# Nanobody variants against MORN repeat-containing protein 2

The target is MORN repeat-containing protein 2, isoform X4, from Eumetazoa.

Target sequence: MLPAMAGHDVFKVSFVFPNKDKYDGECTRTPDGVLERNGNGVHTTPNGITYKGNWKNDKMNGLGRLEHPSGAVYEGEFKDNMFHGTGTYTFPNGAKYIGNFNENKRPGTQTFLH

Starting nanobody, numbered sequentially along the chain: QVQLVETGGGLVQAGGSLRLSCAASGNLSSINNLGWYRQAPGKQRELVAAILPNGATDYADSVQGRFTISRDNAKNAVYLQMNSLTPEDTAVYFCNAQSGLLGPDGDDYDYWGQGTQVTVSS

Predicted complex (target, then binder):
């Protein structure tokens, strides 16, 4: 008898979306037959935006690096396509912010000192 | 999908102040960066100020101490308070939003407003 967890084996793809975005990495297939990005992979856009890192259910989730051709770069943790946890953001002029991005946190949560 | 609408530009004397507003509509939950850029005649578009979702900011050296970027998440708006204006601040100012939504549901990863003219006279 097969376990109740049948269905979502991870496999590698190289895929070009109709909008010309590209994905090279790990995917799963949903019960409805839809491919979802799941695992480690690289996603690029025609405009030069690049994400390299972890994916969960078609969303950036886990550790990753998102680069924008303007020079903006985020490297750190993602949750559901959002910056999350500790990360480094490089602004287009090269300035860097290192800090916490949890749920676009309220500024005051980062000012407590011991 | 995100739409950006700028207001608050105009003519002001040197030393004066203006406040630019950018109203955003659409799904903003995936927006990773909001900012203001400007383009003066004959110049390339340059970053003026940017604000991250957590409130961290960056400014161009030429505006540091004079301009303040802020956001109001409840109103889905970003603002640029411009003080101590000089004729060198004359430009079209553009609101920008950068999305982290990648893949087939992503439309454009950069969203731009139409621009608003700021003119600073002596």
């Amino acid at each position: 008898m097969l376990p109740a967890m049948a269905g979502h084996d991870v496999f590698k793809v190289s895929f070009v979306f109709p909008n010309k975005d590209k994905y090279d990495g790990e995917c799963t297939r949903t019960p409805d037959g839809v491919l979802e990005r799941n695992g480690n992979g690289v996603h690029t856009t025609p405009n030069g935006i690049t994400y390299k890192g972890n994916w969960k259910n078609d969303k950036m989730n886990g550790l990753g690096r998102l680069e924008h051709p303007s020079g903006a770069v985020y490297e750190g943790e993602f949750k559901d396509n959002m910056f999350h946890g500790t990360g480094t953001y490089t602004f287009p002029n090269g300035a860097k912010y290192i800090g916490n991005f949890n749920e676009n946190k309220r500024p005051g949560t980062q000012t407590f000192l011991h | 999908q995100v739409q950006l609408v700028e207001t608050g530009g105009g003519l002001v004397q040197a030393g004066g102040s203006l406040r630019l507003s950018c109203a955003a509509s659409g799904n903003l939950s995936s927006i990773n960066n909001l900012g203001w850029y400007r383009q003066a005649p004959g110049k390339q578009r340059e970053l003026v100020a940017a604000i991250l979702p957590n409130g961290a900011t960056d400014y161009a050296d030429s505006v540091q101490g004079r301009f303040t970027i802020s956001r109001d998440n409840a109103k889905n708006a970003v603002y640029l308070q411009m003080n101590s204006l000089t004729p060198e601040d004359t430009a079209v100012y553009f609101c920008n939003a950068q999305s982290g939504l990648l893949g087939p549901d992503g439309d454009d990863y950069d969203y731009w407003g139409q621009g608003t003219q700021v003119t600073v006279s002596s």

All structures and binding effects here are computed, and only experiments could confirm them.

## 1. Binder position 29

Q: What does arginine in place of Ser29, in CDR1, do to the starting design?

A: It brings a large predicted loss. Ser29 only grazes target Met82, and with arginine no reliable binding pose emerges. A long, charged side chain may not suit this edge of the interface.

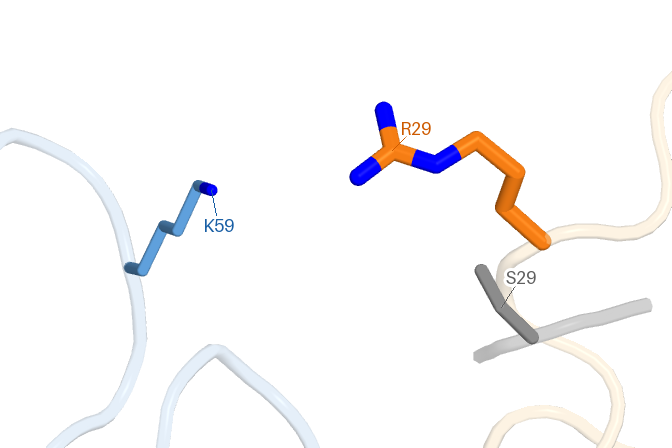
Arg29 overlaid on the earlier pose near target Lys59, with the old side chain gray, the new one orange and target residues blue. Dashes in these pictures mark polar contacts in a single prediction; some don't hold up in repeat predictions, and the text doesn't count them.

## 2. Binder position 53

Q: How does asparagine in place of Pro53, in CDR2, compare with the starting design?

A: Predicted affinity is higher, and this variant becomes the current lead. Proline rests against target Asn104, whereas asparagine lies against target Met82 and hydrogen-bonds to the backbone of target Phe83. That bond, which proline's ring cannot make, plausibly outweighs a contact lost between binder Leu52 and target Tyr97.

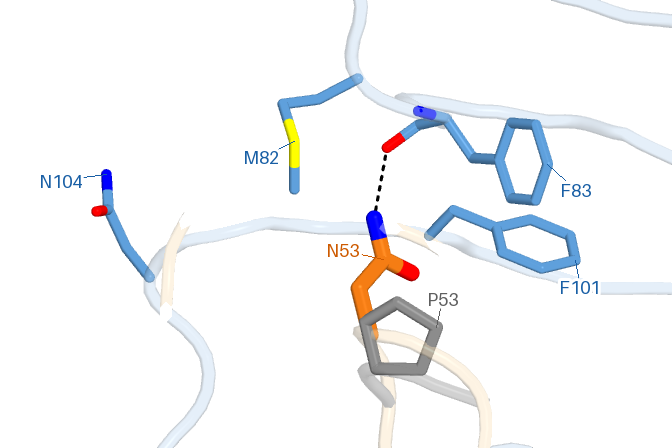
Asparagine in place of Pro53, with target Met82, Phe83, Phe101 and Asn104.

## 3. Binder position 103

Q: What follows from serine in place of Gly103, in CDR3?

A: The variant falls far behind the current lead in the prediction. Glycine lightly brushes target Asn19, Asp21 and Arg37, and serine leaves the placement uncertain. The loop may need a backbone shape that glycine adopts more easily.

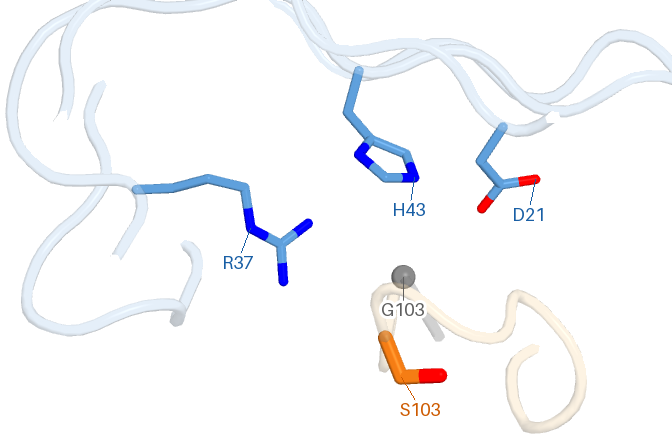
Serine in place of Gly103, with target Asp21, Arg37 and His43.

## 4. Binder position 52

Q: How does proline in place of Leu52, in CDR2, fare?

A: This is a much poorer predicted binder, with no dependable pose. Leucine nestles among target Tyr89, Phe91 and Phe101. Proline probably cannot reach as far into that aromatic patch, and it also restricts the backbone.

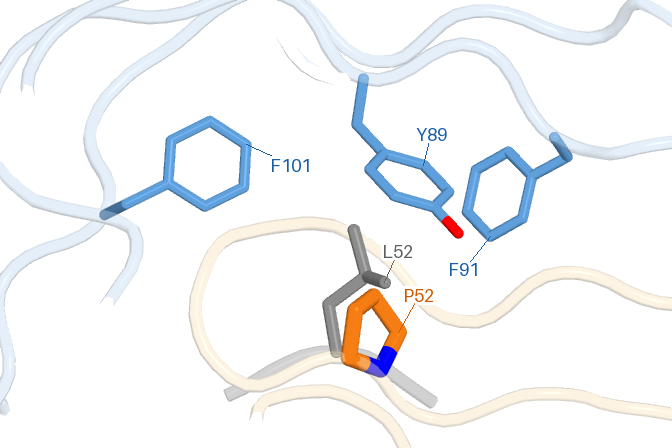
Pro52 overlaid on the earlier pose, with target Tyr89, Phe91 and Phe101.

## 5. Binder position 101

Q: What is the effect of proline in place of Leu101, in CDR3?

A: The predicted effect is negative. Both residues only skim target Asn81, but the pose shifts: binder Gln98 gains contact with target His68, while binder Asn53 loses its bond to the target Phe83 backbone. Proline may act by reshaping the loop.

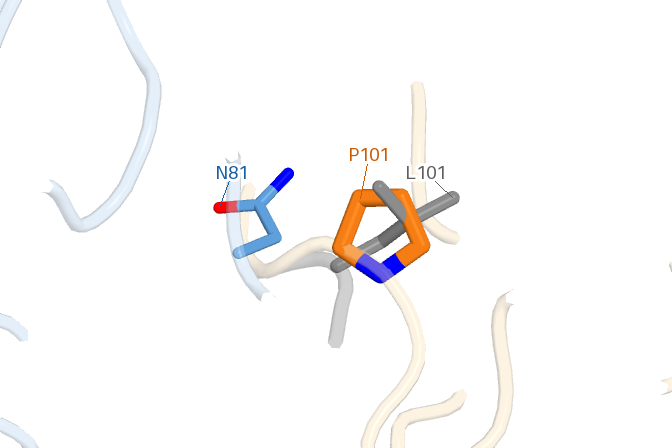
Proline in place of Leu101, beside target Asn81.

## 6. Binder position 102

Q: What happens with glutamate in place of Leu102, in CDR3?

A: Predicted affinity is far lower. Leucine sits against target His43 and Trp55, and its backbone hydrogen-bonds to target Arg37. Glutamate yields no trustworthy pose, perhaps because a charge is costly to bury against those rings.

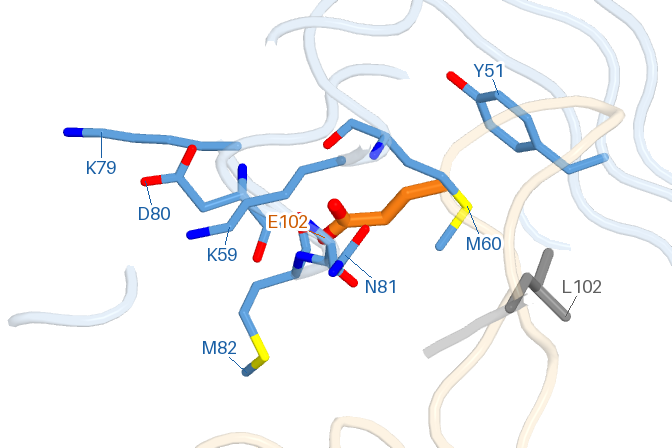
Glu102 overlaid on the earlier pose, near target Tyr51, Lys59, Met60 and Asp80.

## 7. Binder position 109

Q: How does tryptophan in place of Tyr109, in CDR3, compare with the current lead?

A: It comes out far behind in the prediction. Both rings lie against target Ile49, Leu66 and His68, so the contacts do not explain the loss.

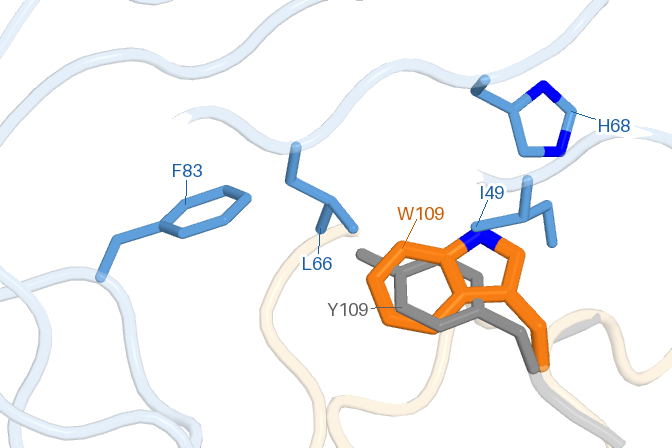
Tryptophan in place of Tyr109, with target Ile49, Leu66, His68 and Phe83.

## 8. Binder position 30

Q: What comes of leucine in place of Ser30, in CDR1?

A: A large predicted loss follows. Serine makes only glancing contact with target Met82, and the leucine variant cannot be placed reliably. As at position 29, a small polar residue may suit the loop better than a bulky one.

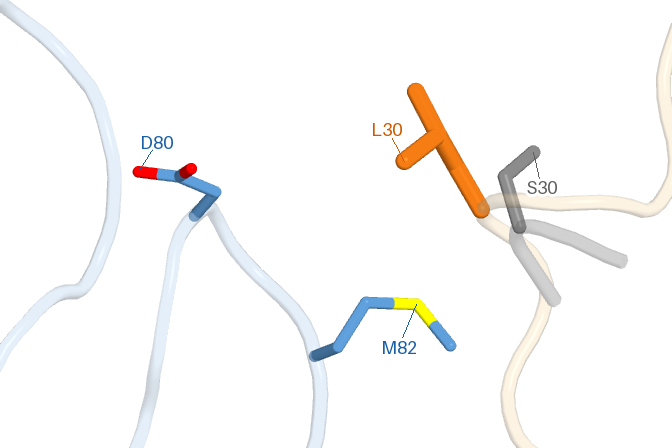
Leu30 overlaid on the earlier pose, near target Asp80 and Met82.

## 9. Binder position 33

Q: What does arginine in place of Asn33, in CDR1, do?

A: The predicted effect is strongly negative. Asparagine hydrogen-bonds to target Tyr89, while arginine gives no convincing pose. Its length and charge may be hard to fit against this aromatic surface.

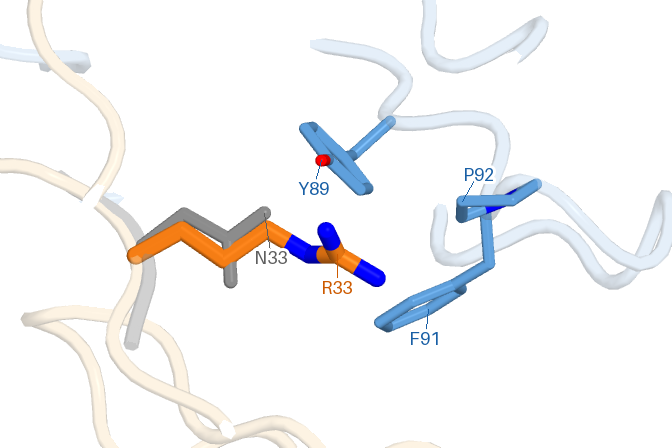
Arg33 overlaid on the earlier pose, with target Tyr89, Phe91 and Pro92.

## 10. Binder position 100

Q: How does arginine in place of Gly100, in CDR3, perform?

A: The variant is a far poorer predicted binder, and its pose is uncertain. Glycine just grazes target Met60 and Asn81. Arginine could crowd that spot or remove flexibility the loop needs.

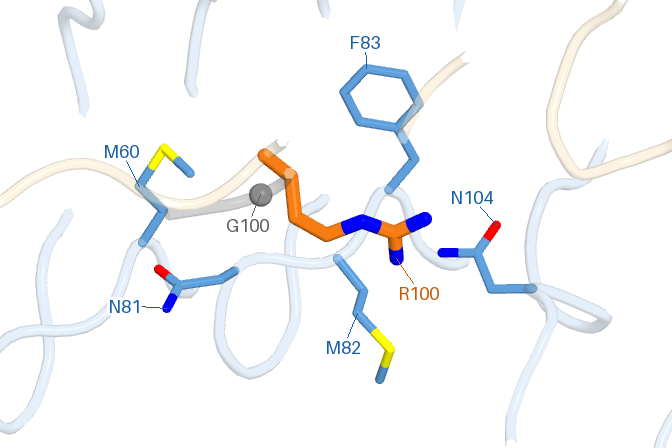
Arginine in place of Gly100, with target Met60, Asn81, Met82 and Phe83.

## 11. Binder positions 53, 58 and 109

Q: What results from combining arginine in place of Asn53 and arginine in place of Asp58, both in CDR2, with aspartate in place of Tyr109 in CDR3?

A: Predicted affinity drops sharply, and no reliable pose remains. In the current lead, Asn53 bonds to the target Phe83 backbone, Asp58 touches target Phe91 and bonds to target Asn93, and Tyr109 covers target Ile49, Leu66 and His68. Three contact sites change charge at once, so no single mutation can be blamed.

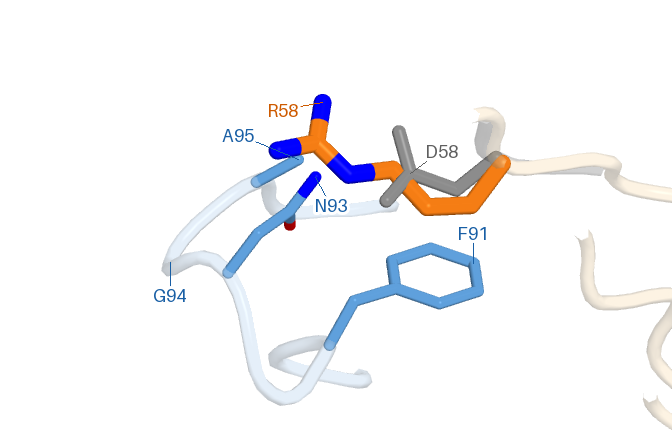
Arginine in place of Asp58, overlaid on the earlier pose, with target Phe91, Asn93 and Ala95.

## 12. Binder position 58

Q: What is the effect of serine in place of Asp58, in CDR2?

A: Predicted affinity is lower. Serine keeps both the contact with target Phe91 and the hydrogen bond to target Asn93. Elsewhere, binder Asn53 loses its bond to the target Phe83 backbone, binder Tyr109 trades target Leu66 and His68 for Thr45, and binder Gln98 picks up target His68. The shorter side chain may seat the nanobody a little differently.

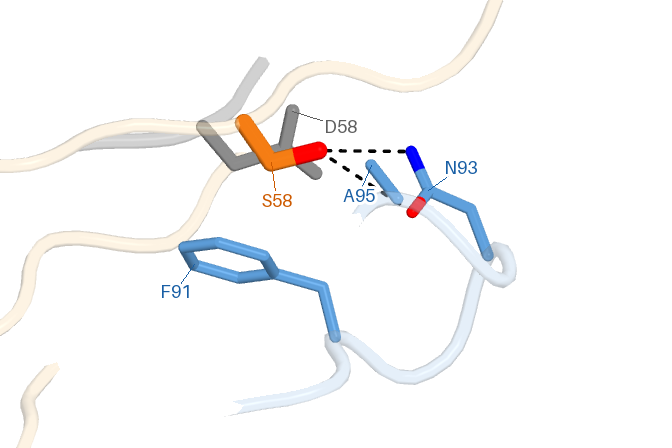
Serine in place of Asp58, with target Phe91, Asn93 and Ala95.

## 13. Binder position 33

Q: What follows from valine in place of Asn33, in CDR1?

A: It gives a predicted gain and becomes the current lead, retaining Asn53. The hydrogen bond to target Tyr89 gives way to nonpolar contact with both that ring and target Phe83, and binder Leu52 regains target Tyr97. Taken with the arginine result, this suggests the site prefers a compact hydrophobic group.

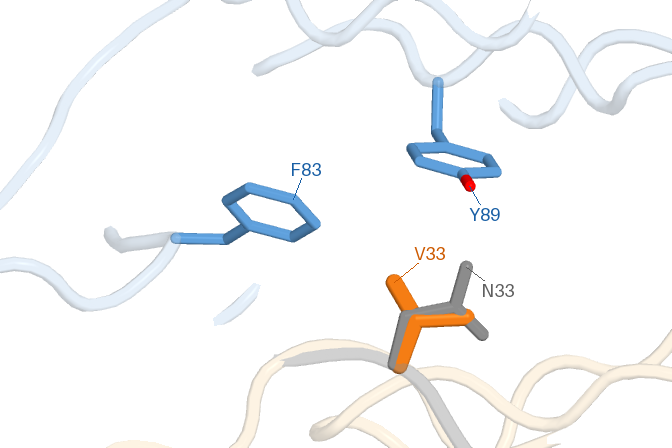
Valine in place of Asn33, with target Phe83 and Tyr89.

## 14. Binder position 58

Q: How does asparagine in place of Asp58, in CDR2, fare?

A: Predicted affinity is essentially unchanged, so the current lead stays. Like aspartate, asparagine lies against target Phe91 and hydrogen-bonds to target Asn93. Given the loss with serine, size and shape seem to matter more here than negative charge.

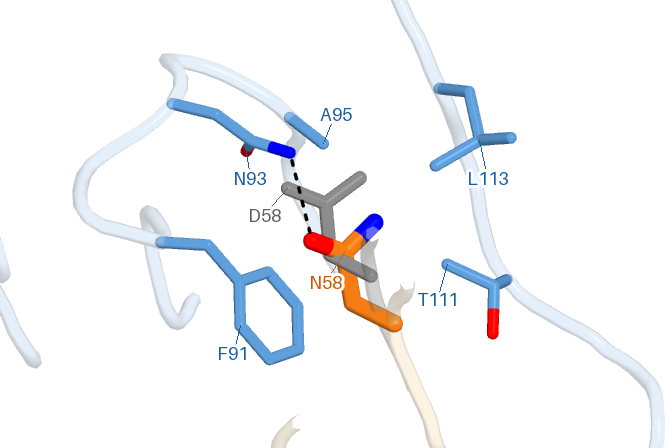
Asparagine in place of Asp58, with target Phe91, Asn93 and Ala95.

## 15. Binder positions 32, 53 and 103

Q: What happens with aspartate in place of Asn32 in CDR1, arginine in place of Asn53 in CDR2 and serine in place of Gly103 in CDR3?

A: Together they bring a large predicted loss. Asp32 still touches target Phe83 but lacks asparagine's contact with target Met82 and its bonds to the target Asn81 and Phe83 backbone. Arg53 leaves target Met82 and Phe83 for a salt bridge with target Glu103. Ser103 lacks the backbone bond that glycine makes to target Asn19 in the current lead.

Elsewhere, binder Val33 loses target Phe83, binder Tyr109 swaps target Leu66 and His68 for a bond to Asp21, and binder Leu101 settles against target Asn81. The new contacts evidently do not compensate. Ser103 is a large predicted loss even alone, so the cost of the other two mutations is unclear.

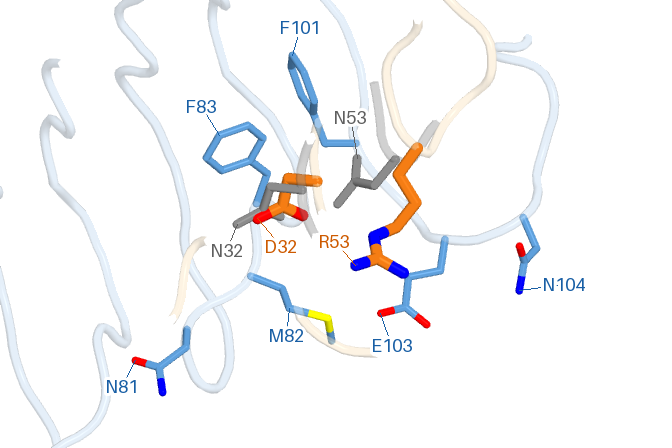
Arginine in place of Asn53 and aspartate in place of Asn32, with target Asn81, Met82, Phe83 and Glu103.

## 16. Binder positions 58, 101 and 110

Q: What results from asparagine in place of Asp58 in CDR2, together with arginine in place of Leu101 and tryptophan in place of Asp110 in CDR3?

A: The variant comes out ahead in the prediction and becomes the current lead. Asn58 preserves the contacts with target Phe91 and Asn93, and Arg101, like leucine, only skims target Asn81. Trp110 gives up aspartate's hydrogen bond to target His68 but spreads across target His68, Ser70 and Ala72.

Binder Tyr37 now meets target Pro92, and binder Gln98 bonds to target Tyr89. Meanwhile, binder Gly103 loses its bond to target Asn19, and binder Tyr109 leaves target His68. Asn58 alone is neutral, which points toward the CDR3 pair, but neither is tested separately. Tryptophan's broader contact is only a plausible explanation.

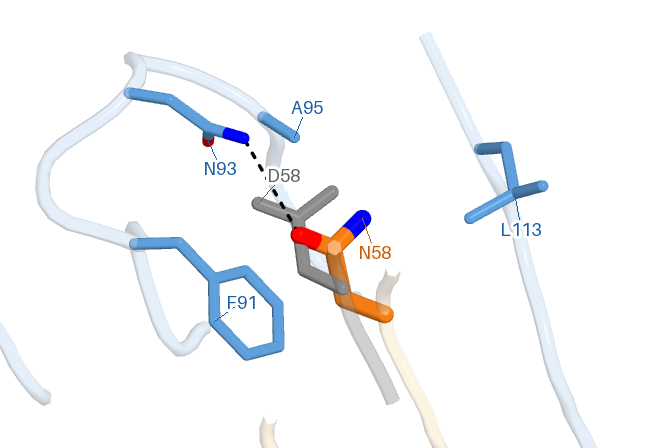
Asparagine in place of Asp58 in the triple variant, with target Phe91, Asn93, Ala95 and Leu113.

## The overall best design

Variant 16 is the best design, a far better predicted binder than the start, with a confidently modelled interface. It carries Val33, Asn53, Asn58, Arg101 and Trp110.

Final sequence: QVQLVETGGGLVQAGGSLRLSCAASGNLSSINVLGWYRQAPGKQRELVAAILNNGATNYADSVQGRFTISRDNAKNAVYLQMNSLTPEDTAVYFCNAQSGRLGPDGDDYWYWGQGTQVTVSS

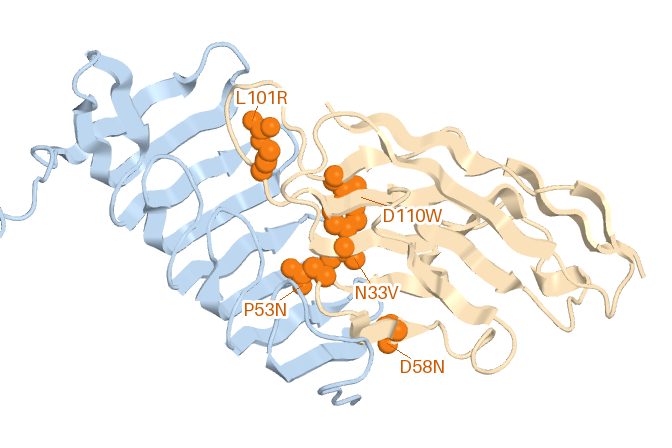
The final complex, with the target pale blue, the binder pale orange and the side chains that differ from the start as orange spheres.

## What the predictions favor

The target's aromatic surface of Phe83, Tyr89, Phe91, Tyr97 and Phe101 favors modestly sized hydrophobic partners, namely binder Val33 and Leu52. Around them, binder asparagines supply hydrogen bonds: Asn32 and Asn53 to the target backbone around Phe83, and Asn54 to target Tyr97 and the Asn100 backbone. Binder position 58 reaches target Phe91 and Asn93 about equally well with aspartate or asparagine.

In CDR3, the predictions favor Leu102, which ends up against target His43 and Met60, and Tyr109 against target Ile49 and Leu66. Trp110 over target His68, Ser70 and Ala72 is supported only in combination with Asn58 and Arg101.

The predictions also favor keeping binder Ser29, Ser30, Gly100 and Gly103, since each larger replacement tried does badly despite their light contact with the target. On the binder, they argue against proline at 52 or 101, arginine at 33, serine at 58, glutamate at 102 and tryptophan at 109.